A binder for this site on the bacterial addiction module toxin RelE faces a mixed chemical problem. The surface offers hydrophobic and aromatic side chains on a set of strands and an adjoining loop, with positive charges close by that are costly to bury without a partner.

The target sequence was: MRIIARKHLTNFWRIHPDAEQPLKAWYDEVAHASWKRPQDIKNKYRNASFIAGNRVVFNIKGNSYRLVVVVAYSFGAVYVKFIGSHAAYDRIDACTVQLEEK

The starting design, a 92-residue minibinder, was: SKKEGIKRMKKIKRAFIKILKAFLKKAKKARKKGLFKNKAIKKYFLSTLKGNNGIFIFNYDIVEKYLGDDDEIDLLLEEILDIMMEIEKNIN

This is the structural model for those sequences.
Amino acid sequence: MRIIARKHLTNFWRIHPDAEQPLKAWYDEVAHASWKRPQDIKNKYRNASFIAGNRVVFNIKGNSYRLVVVVAYSFGAVYVKFIGSHAAYDRIDACTVQLEEK
Amino acid sequence: SKKEGIKRMKKIKRAFIKILKAFLKKAKKARKKGLFKNKAIKKYFLSTLKGNNGIFIFNYDIVEKYLGDDDEIDLLLEEILDIMMEIEKNIN
């Protein structure tokens, strides 16, 4: 899958160093994956949550961090929409959250 | 040399921006004409992203590693997502 964009993950783990290796592992897995349907994700990420708008919520480093993406199955892309602590995730709406443009 | 590699990647980046802009221009025109319900039009836009242009999208991680992120490309890719999600929503 094409991941858009890696910078959102690198910016996050510079602030949260314990997220670096888990996010790199996630990134490497997804970069080599060919997800055609949600079941392909479920095979590797049993605890991922599937929500409206082709959004998927991953647990990163157990329950420490939440990663929200949009999966474009039709052209093989994954768009990062949110990465944060579990507490920060509880304050956003995963169905609508967008990255800050700045 | 690394300097020649960086110059080559800058050319690829500029070509990628042109491809994304051309794709969006065509897609926005098709949306204005109400054409996203047409199966052949959907296939055209999907094949454009997956063909040789899909190779550019797939290889952009290498360019991003050497040149860093580009705000214009990120905005263009978000617009592509929005349009492609709209195309997919017309499935009822």

All structures and changes in binding described here were computed, and none was measured at the bench.

At the outset, binder helix 3 laid L77 against target I4 and L81 against target V70 and Y79, while binder L49, K50, I80 and M84 gathered around target F75. Acidic binder residues met the target's charges: D61 paired with R2, D71 and D74 with K7, and E78 with K81. Each swap was made in the best binder so far, which I call the template.

The first trial, L81W, enlarged the helix 3 leucine that rested on target V70 and Y79. It ranked worse than the template. No reliable pose emerged, but an indole may have been too bulky for that spot on the strands.

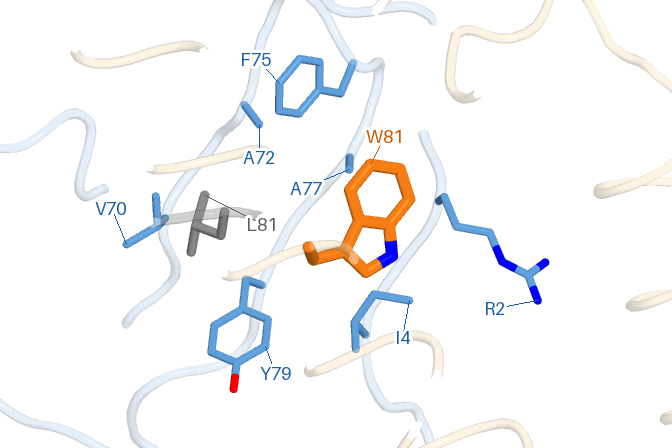
L81W is shown with the old side chain in gray, the new one in orange, and target residues including V70, F75 and Y79 in blue. Each close-up shows one of several predicted models, with close polar atoms joined by dashes; the discussion ignores those that don't recur across predictions.

E88Y replaced the helix 3 glutamate that hydrogen-bonded to target S74. Predicted affinity decreased. The binder's placement became uncertain, perhaps because a rigid ring could not reproduce the carboxylate's approach to the serine.

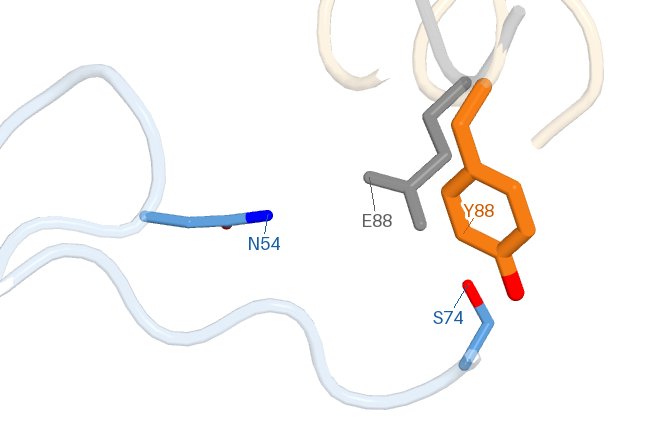
E88Y is shown beside target N54 and S74.

L81V put a smaller side chain in place of the leucine on target V70 and Y79. This was predicted to be damaging, and the binding geometry was left in doubt. Valine has less reach and suits a helix less well, so together with tryptophan it suggested a preference for leucine's size and shape.

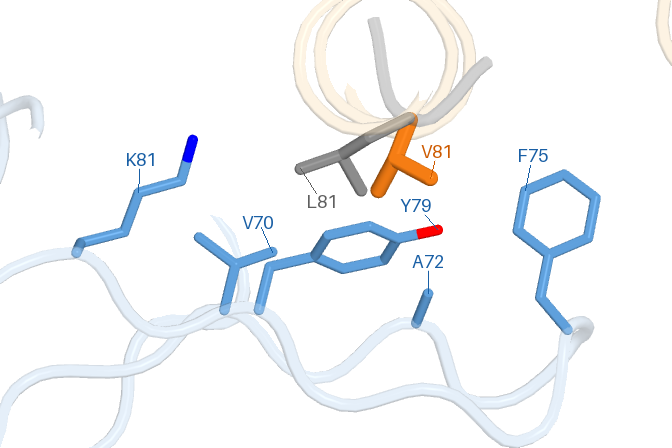
L81V is shown near target V70, A72, F75 and Y79.

In helix 2, I57E put an acid in place of an isoleucine that had no consistent contact with the target. Predicted affinity increased, and this design became the template. The glutamate found no lasting partner either, so direct contacts did not explain the gain. Added negative charge may have helped a lysine-rich binder approach a site bearing positive charges.

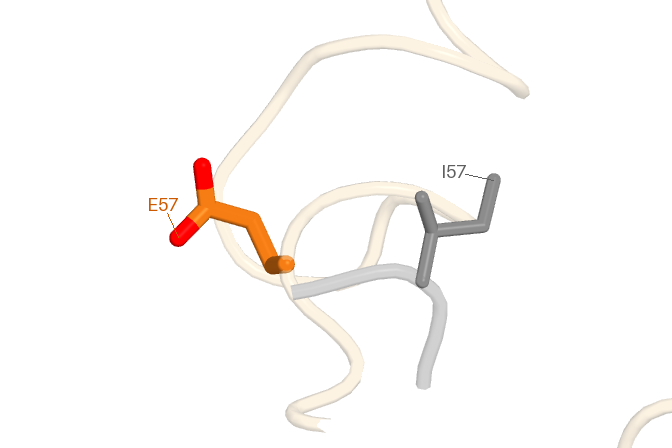
I57E is shown with the old binder laid onto the new pose and no target residue close enough to draw.

With E57 in place, L81R exchanged the leucine over target V70 and Y79 for arginine. The design ranked far worse and could not be placed with confidence. A charged group would probably have had to shed water against a largely nonpolar patch.

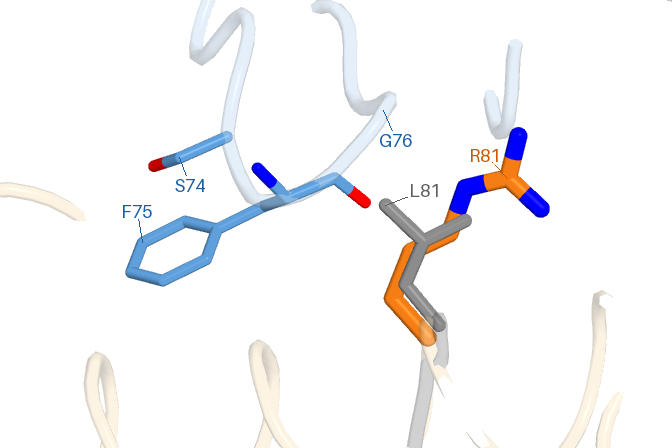
L81R is shown near target S74, F75 and G76, with the old binder laid onto the new pose.

L81K tried lysine at the same contact with target V70 and Y79. Predicted affinity decreased sharply, again without a dependable pose. Lysine's methylenes apparently could not stand in for leucine, and all four replacements were consistent with a need for a medium-sized, uncharged side chain.

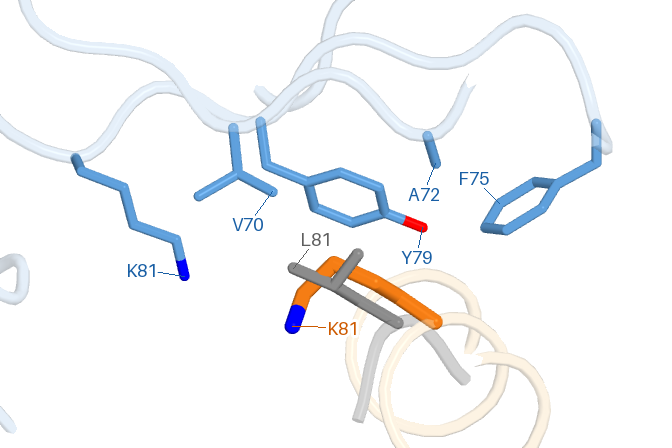
L81K is shown with target V70, Y79 and the target's own K81.

M84L changed the helix 3 methionine that leaned on target F75. It ranked worse, and the model gave no trustworthy arrangement of the complex. Since both side chains are hydrophobic, the difference may have lain in how well an unbranched, flexible chain fitted against the ring.

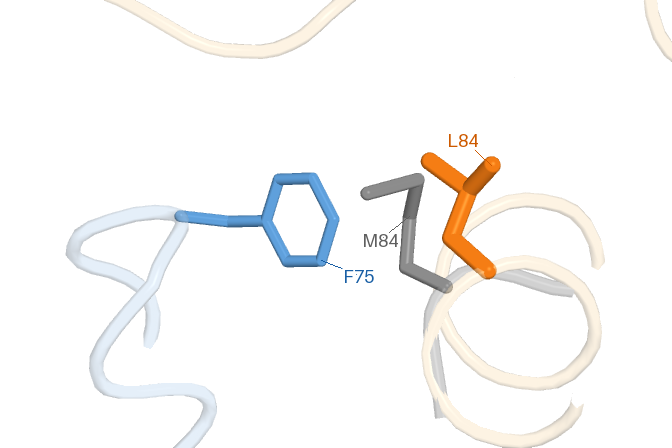
M84L is shown next to target F75.

L75K replaced a helix 3 leucine that made no regular contact with the target. The swap was predicted to be tolerated, ranking about level, and the template was kept. Lysine also stayed clear of the target, which probably explained the indifference.

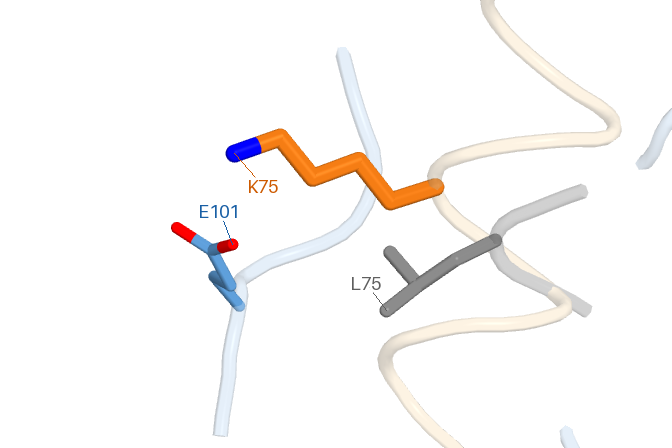
L75K is shown with target E101.

K13L altered a helix 1 lysine that likewise had no stable target partner. Predicted affinity increased greatly, and the swap joined I57E in the template. The leucine did not engage the target itself, but the pose shifted. Binder N53 now lay against target F75, E57 rested on target R2, and Y60 hydrogen-bonded to the backbone of target I3. In exchange, binder L46, K50 and L77 gave up packing on target S74, F75 and I4, respectively. The benefit was presumably indirect, perhaps through better packing among the binder's helices that changed how helix 2 met the target.

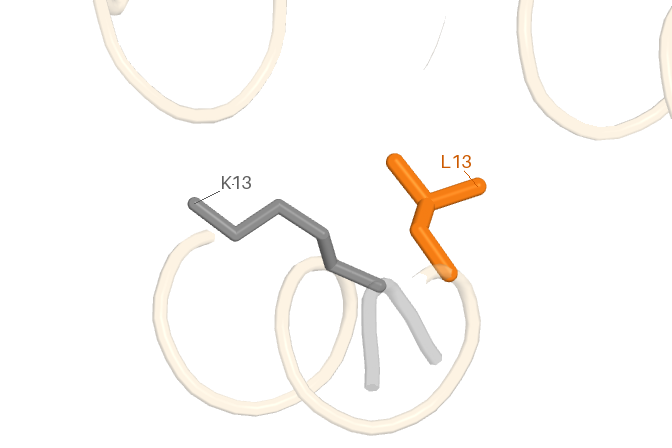
K13L is shown with the old binder laid onto the new pose and no target residue within drawing range.

N53R lengthened the helix 2 residue that had just come to rest on target F75. Predicted affinity was essentially unchanged, so the template retained asparagine. Arginine touched target S74 and F75 and hydrogen-bonded to the S74 backbone, but the cost of ordering a long side chain may have cancelled any benefit.

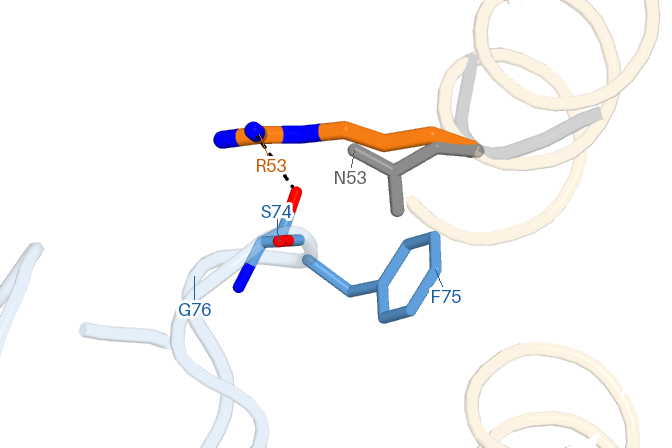
N53R is shown alongside target S74, F75 and G76.

F56K replaced the helix 2 phenylalanine covering target I4 and A77. This was predicted to be severely damaging, and no convincing pose remained. The likely cause was the loss of a broad nonpolar face over these strand residues, compounded by the introduced charge.

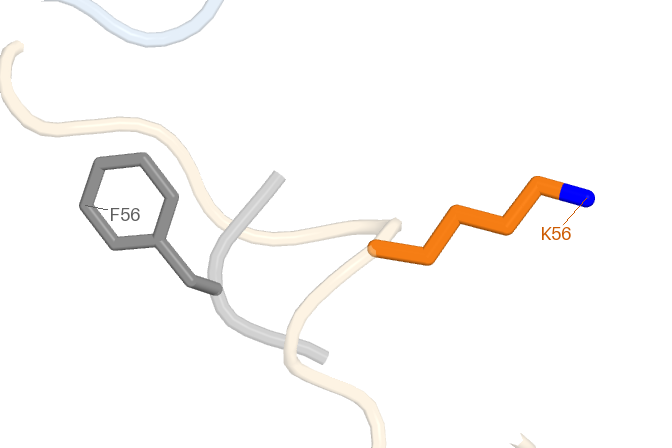
F56K is shown with the old binder laid onto the new pose and no target residue near enough to include.

D82N converted to an amide the helix 3 aspartate that touched and hydrogen-bonded to target Y79. It ranked far worse, with the binder's position unresolved. Asparagine is similar in size and can still form hydrogen bonds, which pointed to a role for the charged carboxylate itself.

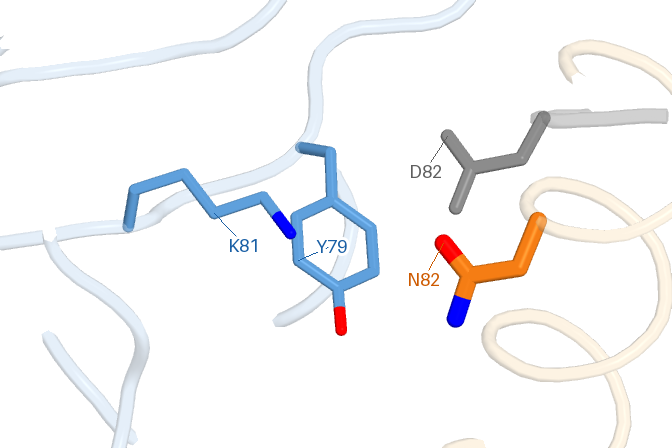
D82N is shown near target Y79 and K81.

D82L offered target Y79 a hydrophobic neighbour in place of that same aspartate. Predicted affinity decreased steeply. The leucine made no persistent target contact. Binder E78 picked up a hydrogen bond to Y79 and binder L81 reached target A72 and F75, but the binder lost its E57 salt bridge to target R2, along with the contacts of N53 and D69 with target F75 and K7. Both swaps at this position thus suggested that the acid helped hold the wider interface in register.

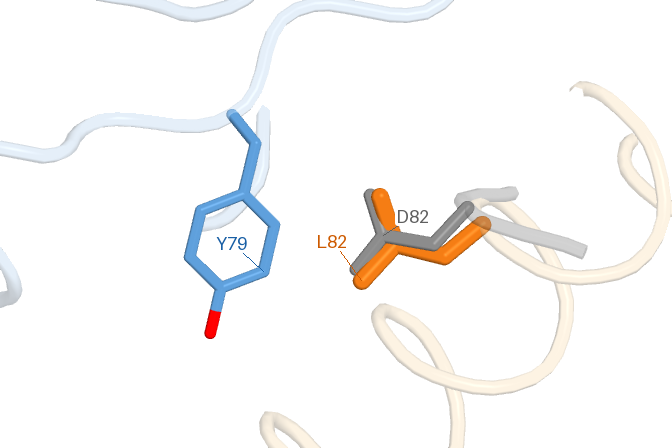
D82L is shown beside target Y79.

L77V shortened a helix 3 leucine that by now only grazed target I4. The design ranked far worse and had no well-defined pose. So faint a contact could hardly explain the loss. The leucine may have supported the binder's own fold, or the beta-branched valine may have disturbed the helix.

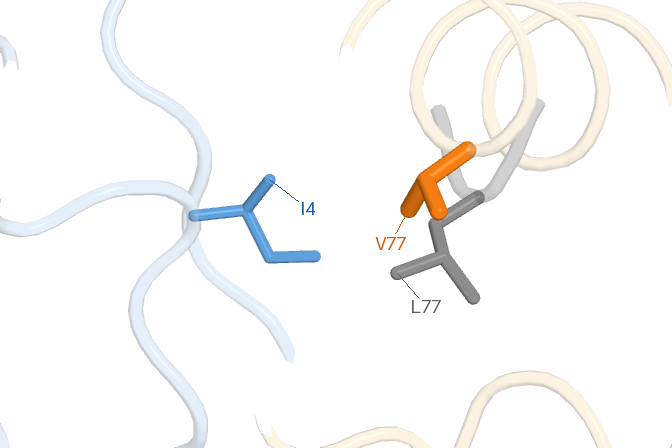
L77V is shown with target I4.

D71V replaced a helix 3 aspartate that formed a salt bridge with target K7. The swap was predicted to be damaging. Valine settled against target E101 and binder L77 regained its packing on target I4, but binder D74 also lost its bridge to K7. The new packing seemingly did not repay the loss of charge pairing.

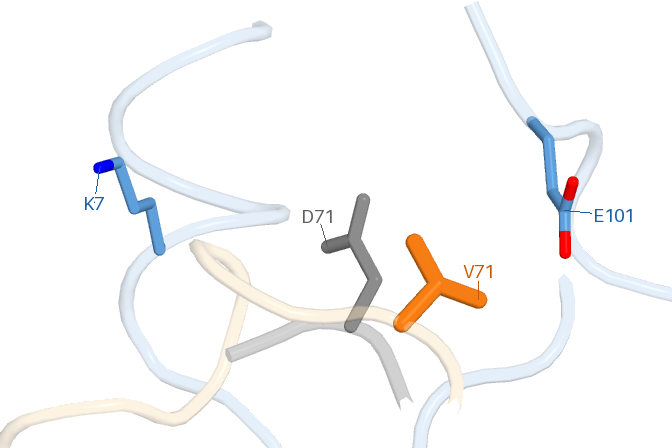
D71V is shown with target K7 and E101.

E88T shortened the glutamate that hydrogen-bonded to target S74 and, in this template, also lay against target F75. Predicted affinity decreased markedly, and the pose became unreliable. Taken with the tyrosine result, this suggested that a hydroxyl was no substitute for glutamate's flexible reach and carboxylate.

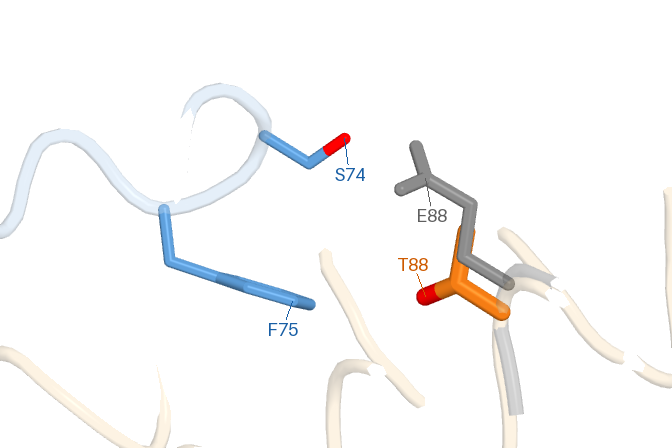
E88T is shown next to target S74 and F75.

F56Y added a hydroxyl to the ring seated on target I4 and A77. It ranked far worse. The tyrosine lay on target F75 instead, and the interface rearranged: binder K50 met F75 and binder L67 and L77 met I4, while binder N53, E57 and Y60 lost their packing on target F75, R2 and I3, respectively. As with lysine, a polar group seemed poorly accommodated where the phenylalanine had sat.

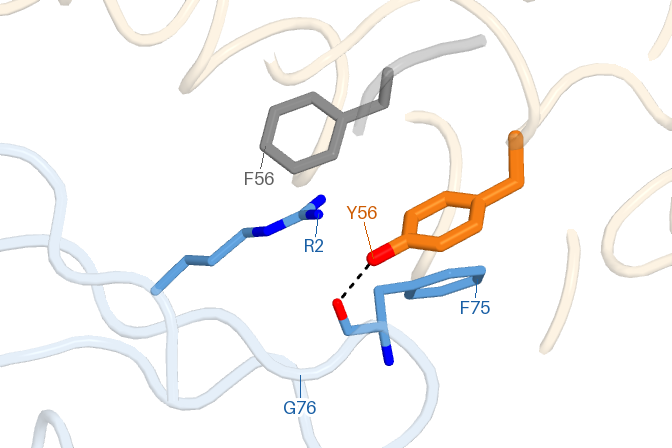
F56Y is shown near target R2, F75 and G76, with the old binder laid onto the new pose.

E57V replaced the glutamate that now both lay along target R2 and formed a salt bridge with it. This was predicted to be highly damaging. Valine still touched R2 but could not pair with its charge. Elsewhere, binder D74 gained a hydrogen bond to target H8 and binder L77 closed on target I4, while binder D69 left target K7. The missing salt bridge was the simplest explanation, and the result echoed the earlier preference for glutamate over isoleucine.

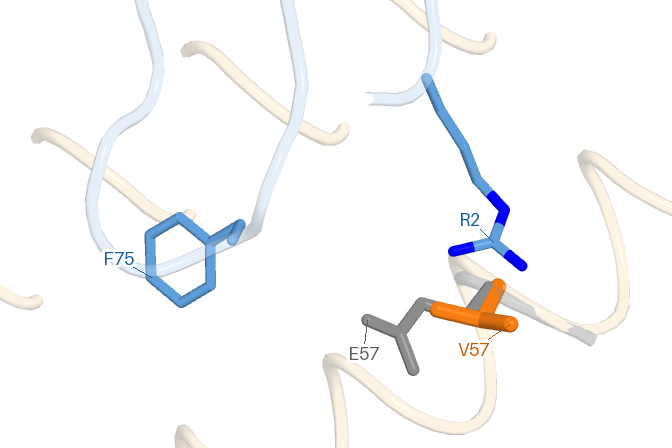
E57V is shown with target R2 and F75.

The best design carried I57E and K13L, ranked far better than the start, and had a confidently predicted interface. Its sequence was: SKKEGIKRMKKILRAFIKILKAFLKKAKKARKKGLFKNKAIKKYFLSTLKGNNGIFEFNYDIVEKYLGDDDEIDLLLEEILDIMMEIEKNIN

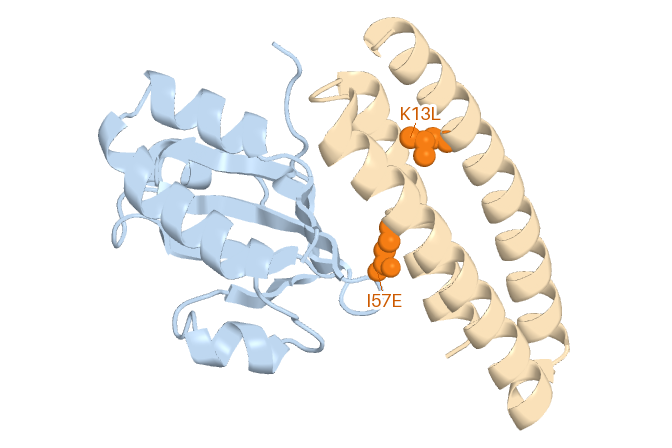
The whole final complex is shown with the target in pale blue, the binder in pale orange, and the side chains changed by K13L and I57E as orange spheres.

For this target, the predictions favored a closely fitted nonpolar centre: phenylalanine at binder position 56 over target I4 and A77, leucine at 81 against target A77 and Y79, and methionine at 84 on target F75. Binder Y60 and M85 extended that surface, although neither was varied. Around it they favored acids, with binder E57 at target R2, D71 at target K7, D82 at target Y79 and E88 at target S74, accompanied by the untested salt bridges of binder D61, D74 and E78. Leucine was also preferred at binder positions 13 and 77, possibly for structural support. The changes to avoid were charge or altered size at binder position 81, polar groups at 56, branching at 84, valine at 77, and removal of the interface carboxylates, even in favor of a closely matched amide.